A protein surface that mixes oily side chains with charged ones poses a chemical problem: a binder must shed water from the former without leaving the latter buried and unpaired. Here that surface belonged to the SET domain of the histone-lysine N-methyltransferase ASHR3 from Arabidopsis thaliana.

The target sequence was: KKIKIVKTEHCGWGVEAAESINKEDFIVEYIGEVISDAQCEQRLWDMKHKGMKDFYMCEIQKDFTIDATFKGNASRFLNHSCNPNCVLEKWQVEGETRVGVFAARQIEAGEPLTYDYR

The first working design was this 70-residue minibinder: MKNLAYEFTEEDMELMDEHIELTQEAFKLLDESEATTDKEEKRRLLKIAKILFKMADQAFEKFQKNVDSR

Backbone model:
């Protein structure tokens, strides 16, 4: 397997490479609830009023945000970096859009996996 | 509703690994289908990828149900 979920002492959960990963290799599918911009704004407002601090939302394009806060896989544990080693890309499969996390460069075993949340 | 901030069991991790491995193979076949010019081979690769995505989705659904039941 290419990745493992790890618990860190000061950043909570994260994902590390379990083996070396070649540039452009697929790593994991980014899974969550698909919501509109309006739904995203409403959920952020609701969560903020409930005192929730952690939001796992990734804007793919206008009116297409994946919210992994309540339903999600290992991809939700990837942390942010302004100099990431991973990138998200869209793929069309049977008329459905799926989002994959891919290596933006060679990644060594033990290296934390990150992408730019923006 | 609570977010997914709790500890995962060994079974949870195995299901997530299965999901990841199945999607890895499915995306590999999608890449191969884009590289081939033979229409029959392309169709075969896409059909297999579809099956793998369905199996990966089933593994994820079981993972999510296990998490939700706790």
């Amino acid at each position: 397997k290419k990745i493992k979920i790890v618990k860190t002492e000061h950043c909570g959960w994260g994902v590390e490479a379990a083996e070396s990963i070649n540039k452009e290799d697929f790593i994991v599918e980014y899974i969550g609830e698909v919501i509109s911009d309006a739904q995203c704004e409403q959920r952020l407002w609701d969560m903020k009023h409930k005192g929730m601090k952690d939001f796992y939302m990734c804007e793919i394009q206008k009116d297409f945000t994946i919210d992994a806060t309540f339903k999600g896989n290992a991809s939700r544990f990837l942390n942010h970096s302004c100099n990431p080693n991973c990138v998200l890309e869209k793929w069309q499969v049977e008329g459905e859009t799926r989002v994959g996390v891919f290596a933006a460069r060679q990644i060594e075993a033990g290296e934390p996996l990150t992408y730019d949340y923006r | 509703m609570k977010n997914l901030a709790y500890e995962f069991t060994e079974e949870d991790m195995e299901l997530m690994d299965e999901h990841i491995e199945l999607t890895q193979e499915a995306f590999k076949l999608l890449d191969e289908s884009e590289a081939t010019t033979d229409k029959e081979e392309k169709r075969r690769l896409l059909k297999i990828a579809k099956i793998l995505f369905k199996m990966a989705d089933q593994a994820f659904e079981k993972f999510q149900k296990n998490v939700d039941s706790r």

Every structure and verdict here came from prediction, with no affinity measured. All substitutions were in the binder.

## Trial 1: Positions 24 and 57

Gln24→Arg + Asp57→Arg put a positive charge on each of the two helices. The starting design had no reliable placement on the target, so its contacts were unknown. In the model, the pair appeared to worsen binding. The variant's placement was also uncertain, leaving the loss unexplained.

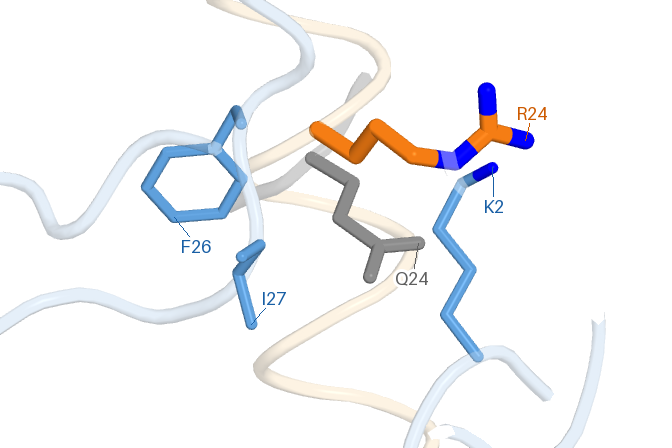
Gln24→Arg, with the old side chain gray, the new one orange, and target Lys2, Phe26 and Ile27 blue. Only one of the repeated predictions is pictured each time, with dashes for its possible hydrogen bonds; the description keeps to bonds found in a majority of the models.

## Trial 2: Positions 6 and 19

Tyr6→Ile + His19→Lys replaced rings in a loop and in helix 1, neither with known partners. This variant was a weaker predicted binder than the working design. It docked too uncertainly to suggest why.

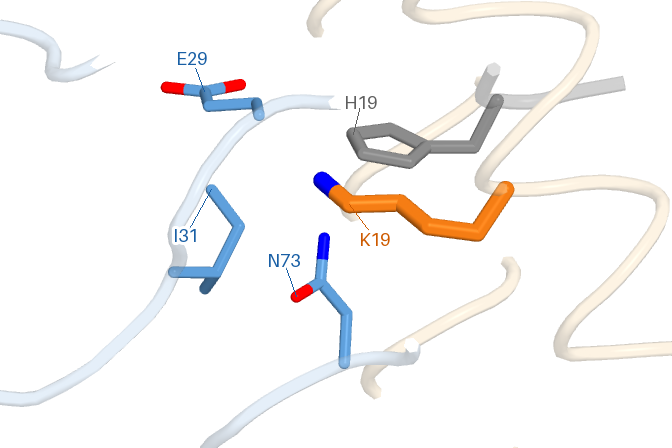
His19→Lys, with target Glu29, Ile31 and Asn73.

## Trial 3: Position 19

His19→Tyr gave that same helix position a larger ring. Predicted binding was reduced, and again no trustworthy contacts emerged to explain it.

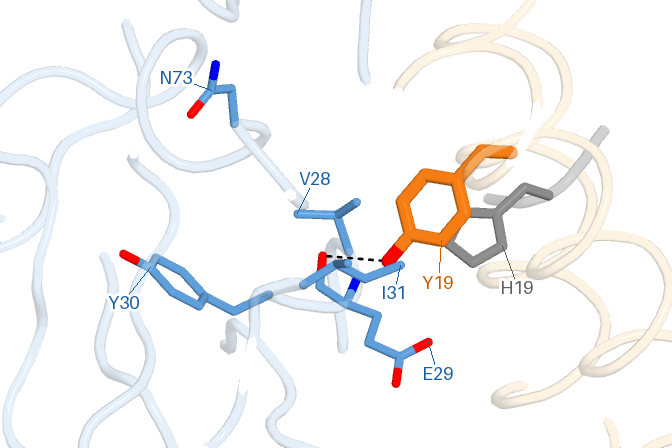
His19→Tyr, with target Glu29, Ile31 and Asn73.

## Trial 4: Position 57

Asp57→Leu exchanged the helix 2 acid for a hydrocarbon of similar shape. Its computed affinity came out behind the working design's. The charge may have mattered, but there was no dependable complex to show it.

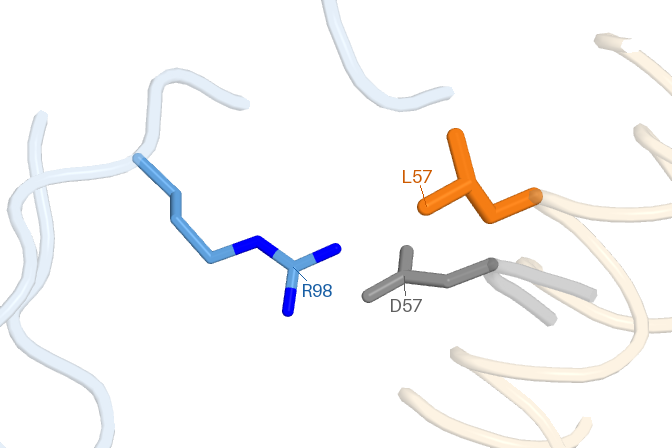
Asp57→Leu, with target Arg98.

## Trial 5: Position 24

Gln24→Trp replaced an amide, its partners still unknown, with a bulky indole. It probably made no difference to predicted binding. Docking remained unresolved, and the starting design stayed.

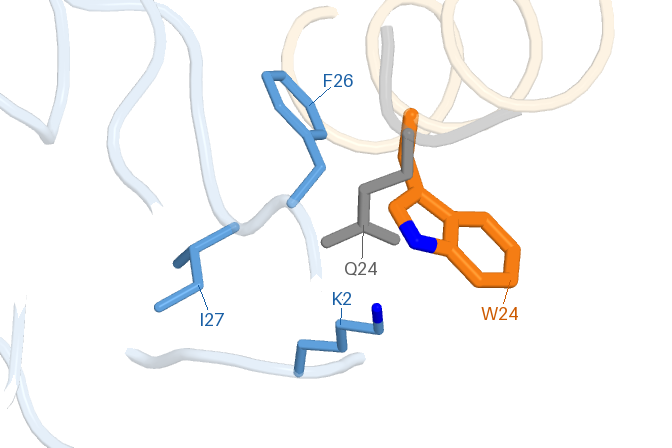
Gln24→Trp, with target Lys2, Phe26 and Ile27.

## Trial 6: Position 5

Ala5→Pro altered the loop before helix 1, where no contacts could yet be assigned. It greatly strengthened the modelled association and entered the working design. The binder now had a defined placement, although Pro5 itself made no lasting target contact. Proline restricts backbone rotation, so it may have helped indirectly by limiting the loop's shapes.

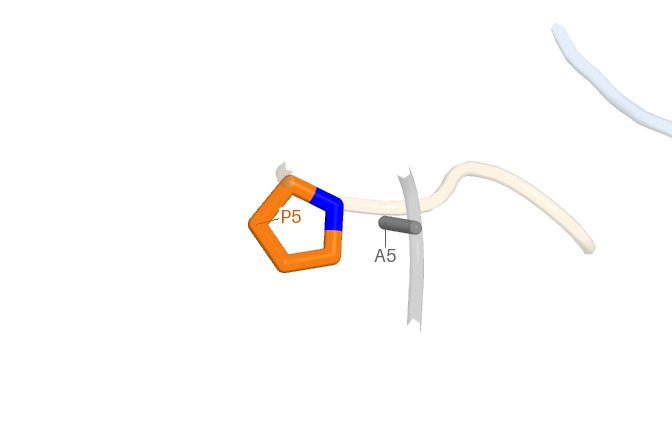
Ala5→Pro, with no target residue near enough to draw.

## Trial 7: Positions 23 and 26

Thr23→Ser + Ala26→Met changed helix 1, where Thr23 rested against target Phe26 and Ala26 had no regular partner. In the model, the pair appeared to leave binding far worse. The defined placement was lost, and neither the missing methyl group nor the added bulk could be blamed alone.

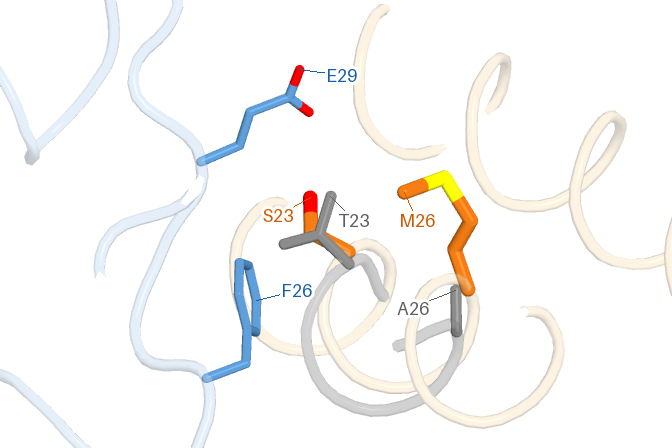
Thr23→Ser + Ala26→Met, with target Phe26 and Glu29.

## Trial 8: Position 16

Met16→Glu put a charge where helix 1 lay against target Asn73 and Ala74. The variant was predicted to bind more weakly than the working design. Glu16 kept both neighbours and hydrogen-bonded to the Ala74 backbone, but binder His19 lost its packing and hydrogen bond with target Asn73. That loss, and the cost of stripping water from a carboxylate, may have outweighed the new bond.

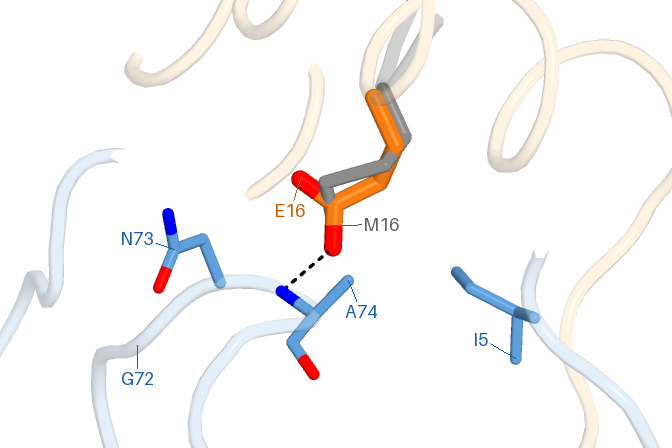
Met16→Glu, with target Ile5, Asn73 and Ala74.

## Trial 9: Positions 1 and 4

Met1→Trp + Leu4→Ile changed the opening loop. Met1 grazed target Asp54 and Tyr56, while Leu4 nestled against target Arg76 and Phe77. Predicted binding fell sharply, and the binder no longer docked reliably. Either the large indole or isoleucine's branching near the backbone could have disturbed the loop.

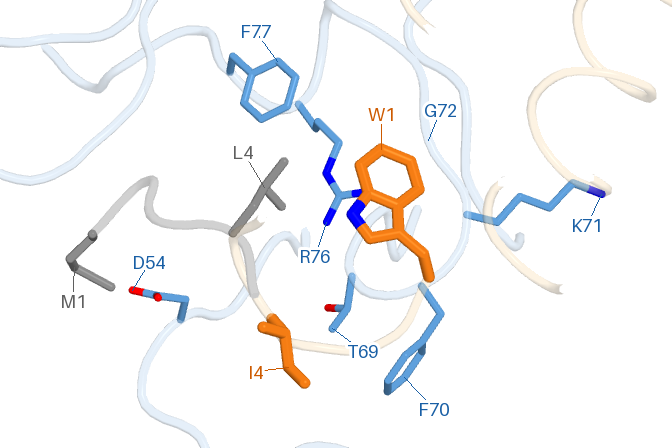
Met1→Trp + Leu4→Ile, laid onto the earlier design's pose, with target Asp54, Arg76 and Phe77.

## Trial 10: Positions 17 and 53

Asp17→Trp + Phe53→Val involved both helices. Asp17 formed a salt bridge with target Lys1, and Phe53 covered target Trp91 and Val93. The variant's computed affinity came out behind. Trp17 touched target Lys1, Ile3 and Lys4 without the salt bridge, and Val53 reached only Val93. The new packing apparently did not repay the combined loss of charge pairing and aromatic contact.

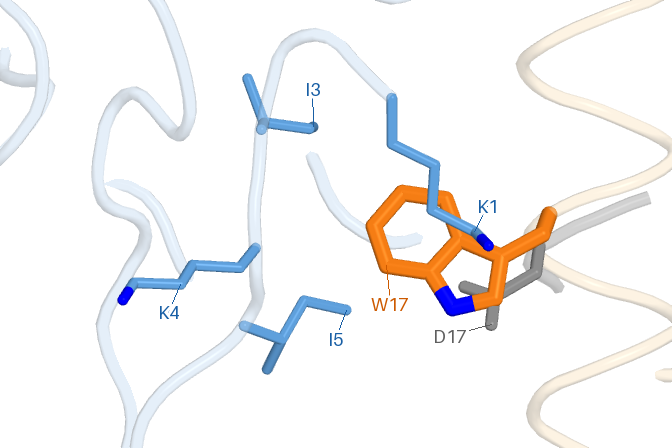
Asp17→Trp, with target Lys1, Ile3 and Lys4.

## Trial 11: Positions 30 and 60

Leu30→Met + Phe60→Met introduced flexible chains. On helix 1, Leu30 met target Trp91; on helix 2, Phe60 spanned target Ile31, Lys71, Gly72 and Asn73. The pair probably impaired binding, by the prediction. Met30 added target Val93, but Met60 held only Asn73, which binder His19 stopped packing against. A flat ring may have covered that patch better, though neither substitution was tried alone.

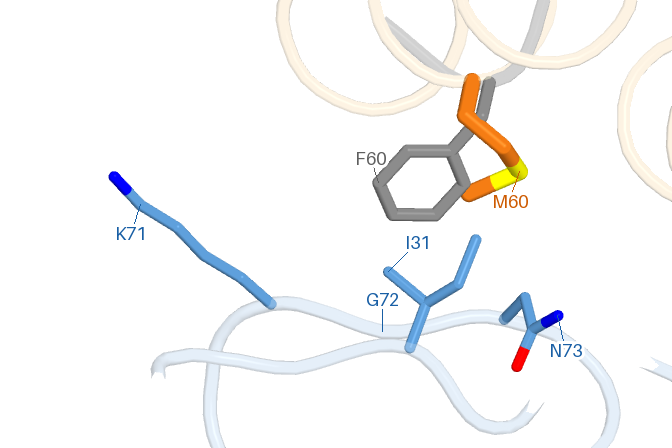
Phe60→Met, with target Ile31, Lys71, Gly72 and Asn73.

## Trial 12: Positions 2 and 27

Lys2→Phe + Phe27→Trp added aromatic bulk. Binder Lys2 brushed target Cys11, Asp54 and Tyr56, while Phe27, on helix 1, sat against target Phe26, Trp91 and Phe102. The modelled association was essentially unaltered, and the pair was not kept. Trp27 retained the same partners, and Phe2 skimmed target Thr69 and Phe70. The aromatic patch seemed to accept either ring, although polar bonds to target Glu94 and Phe70 were lost elsewhere.

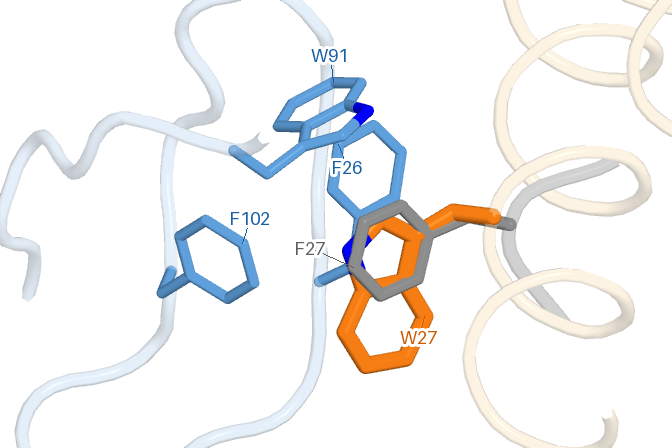
Phe27→Trp, with target Phe26, Trp91 and Phe102.

## Trial 13: Position 24

Gln24→Ala shortened a side chain that now touched target Lys2 and Phe26 and hydrogen-bonded to the target backbone at Lys2 and Ile27. In the model, binding appeared worse. Ala24 kept only Phe26, suggesting that the amide's bonds mattered. Tryptophan had been tolerated here, but in a design with no settled interface to lose.

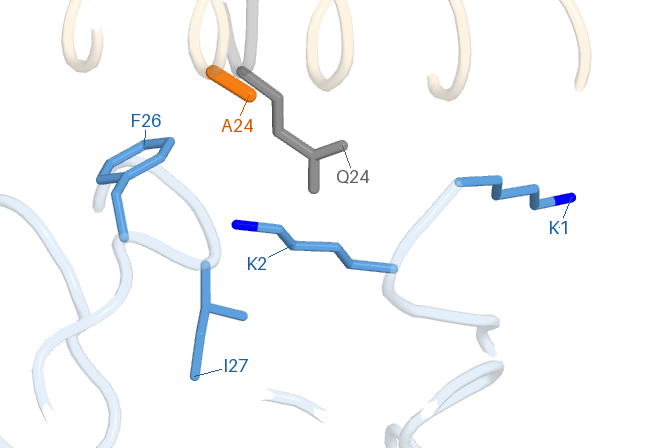
Gln24→Ala, with target Lys2, Phe26 and Ile27.

## Trial 14: Positions 2 and 50

Lys2→His + Lys50→Arg replaced the lightly engaged loop lysine and a helix 2 lysine salt-bridged to target Glu94. This variant was a weaker predicted binder than the working design. His2 grazed target Thr69 and Phe70, and Arg50 preserved the bridge. However, binder Leu30 and Phe53 both lost target Trp91, which may explain the decline.

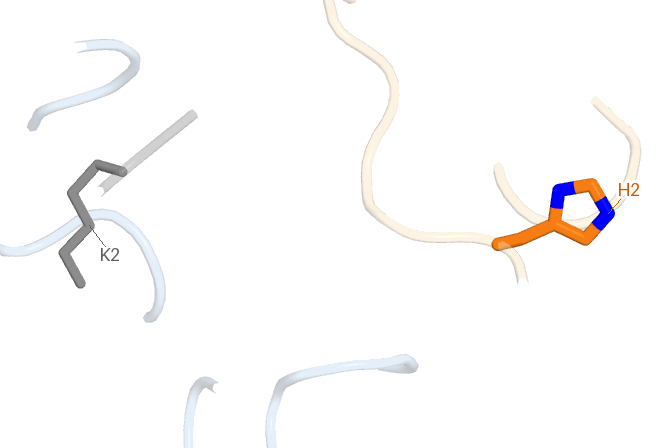
Lys2→His, with the old binder laid onto the new pose and no target residue near enough to draw.

## Trial 15: Positions 3 and 16

Asn3→Tyr + Met16→Ile changed a loop residue that brushed target Asp54 and Tyr56, and the methionine beside target Asn73 and Ala74. Predicted binding was reduced. Tyr3 settled against target Met52 and Thr69, while Ile16 traded methionine's partners for target Ile5. Together with the glutamate result, this suggested a preference for a long, uncharged chain at 16, although Tyr3 may have contributed.

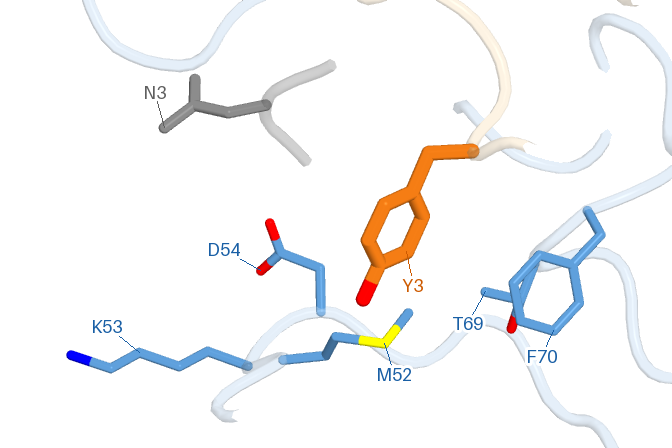
Asn3→Tyr, with the old binder laid onto the new pose, and target Met52 and Thr69.

## Trial 16: Positions 8 and 23

Phe8→Tyr + Thr23→Ser added a hydroxyl to a loop ring lying against target Phe77 and removed a methyl beside target Phe26. Computed affinity came out far ahead, and both substitutions joined the working design. Yet Tyr8 only skimmed target Arg76 and Phe77, and Ser23 hardly reached Phe26, so the contacts did not explain the gain. Ser23 had also been part of a large loss in trial 7, so its accompanying substitution evidently mattered.

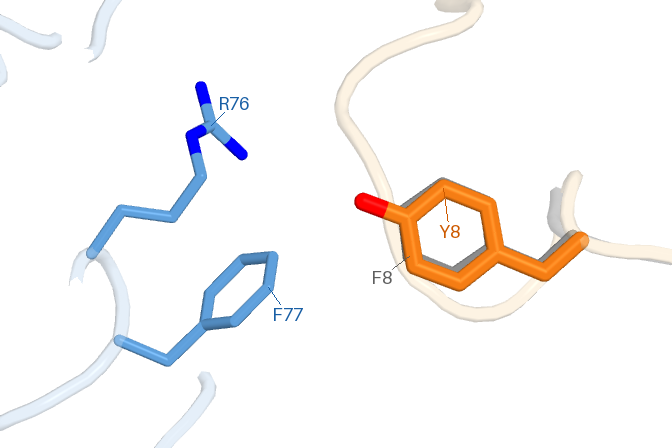
Phe8→Tyr, with target Arg76 and Phe77.

## Trial 17: Positions 31 and 34

Asp31→Gly + Glu34→Lys removed two helix 1 acids, neither in sustained contact with the target. The pair probably improved binding in the model and was kept. Lys34 lay against target Trp91, which Gly31 just brushed. Binder Ser23 gained a hydrogen bond to target Glu29, and packing shifted from the target's first three residues toward Val28 and Ile31. Lysine's long chain and positive charge can suit an indole, but the credit could not be divided.

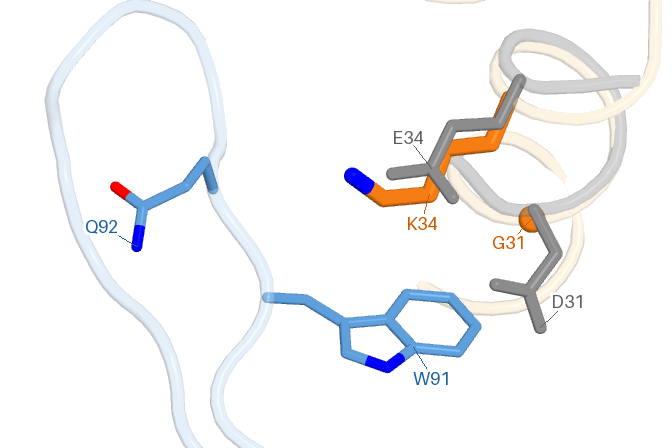
Asp31→Gly + Glu34→Lys, with the old binder laid onto the new pose, and target Trp91 and Gln92.

## What the target asked of a binder

The best design carried Ala5→Pro + Phe8→Tyr + Thr23→Ser + Asp31→Gly + Glu34→Lys. It had a confidently modelled interface and was predicted to bind far better than the start.

Its sequence was: MKNLPYEYTEEDMELMDEHIELSQEAFKLLGESKATTDKEEKRRLLKIAKILFKMADQAFEKFQKNVDSR

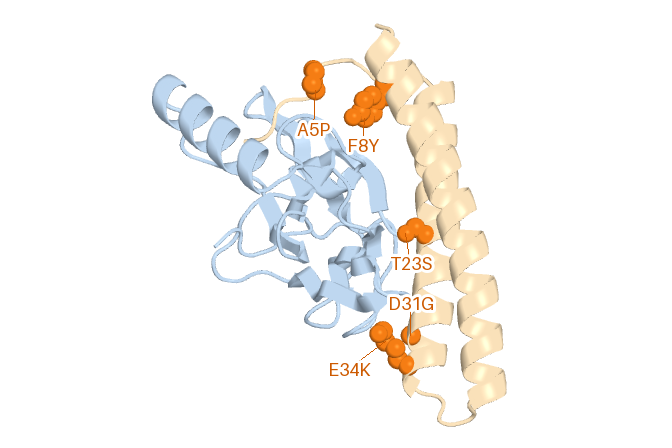
The final complex, with the target pale blue, the binder pale orange, and side chains differing from the start as orange spheres.

The predictions favored a hydrophobic centre: an aromatic ring at binder position 27 against target Phe26 and Trp91, with Leu30, Lys34 and Phe53 around target Trp91, Val93 and Arg98. They also favored Phe60's broad ring across target Ile31, Gly72 and Asn73, and uncharged Met16 beside target Asn73 and Ala74.

The favored polar side chains had matching partners. Binder His19, Ser23 and Gln24 hydrogen-bonded to target Asn73, Glu29 and the Ile27 backbone, respectively. Binder Asp17, Asp57 and Asp68 paired with target Lys1, Arg98 and Lys71, and binder Lys50 with target Glu94. In the binder's loop, the predictions favored proline at 5 and, alongside Ser23, tyrosine at 8 against target Phe77.

They disfavored an acid at 16 and a shortened side chain at 24. Less certainly, because the substitutions came in pairs, they argued against removing the rings at 53 and 60, replacing Leu4, or loosening the cover over target Trp91.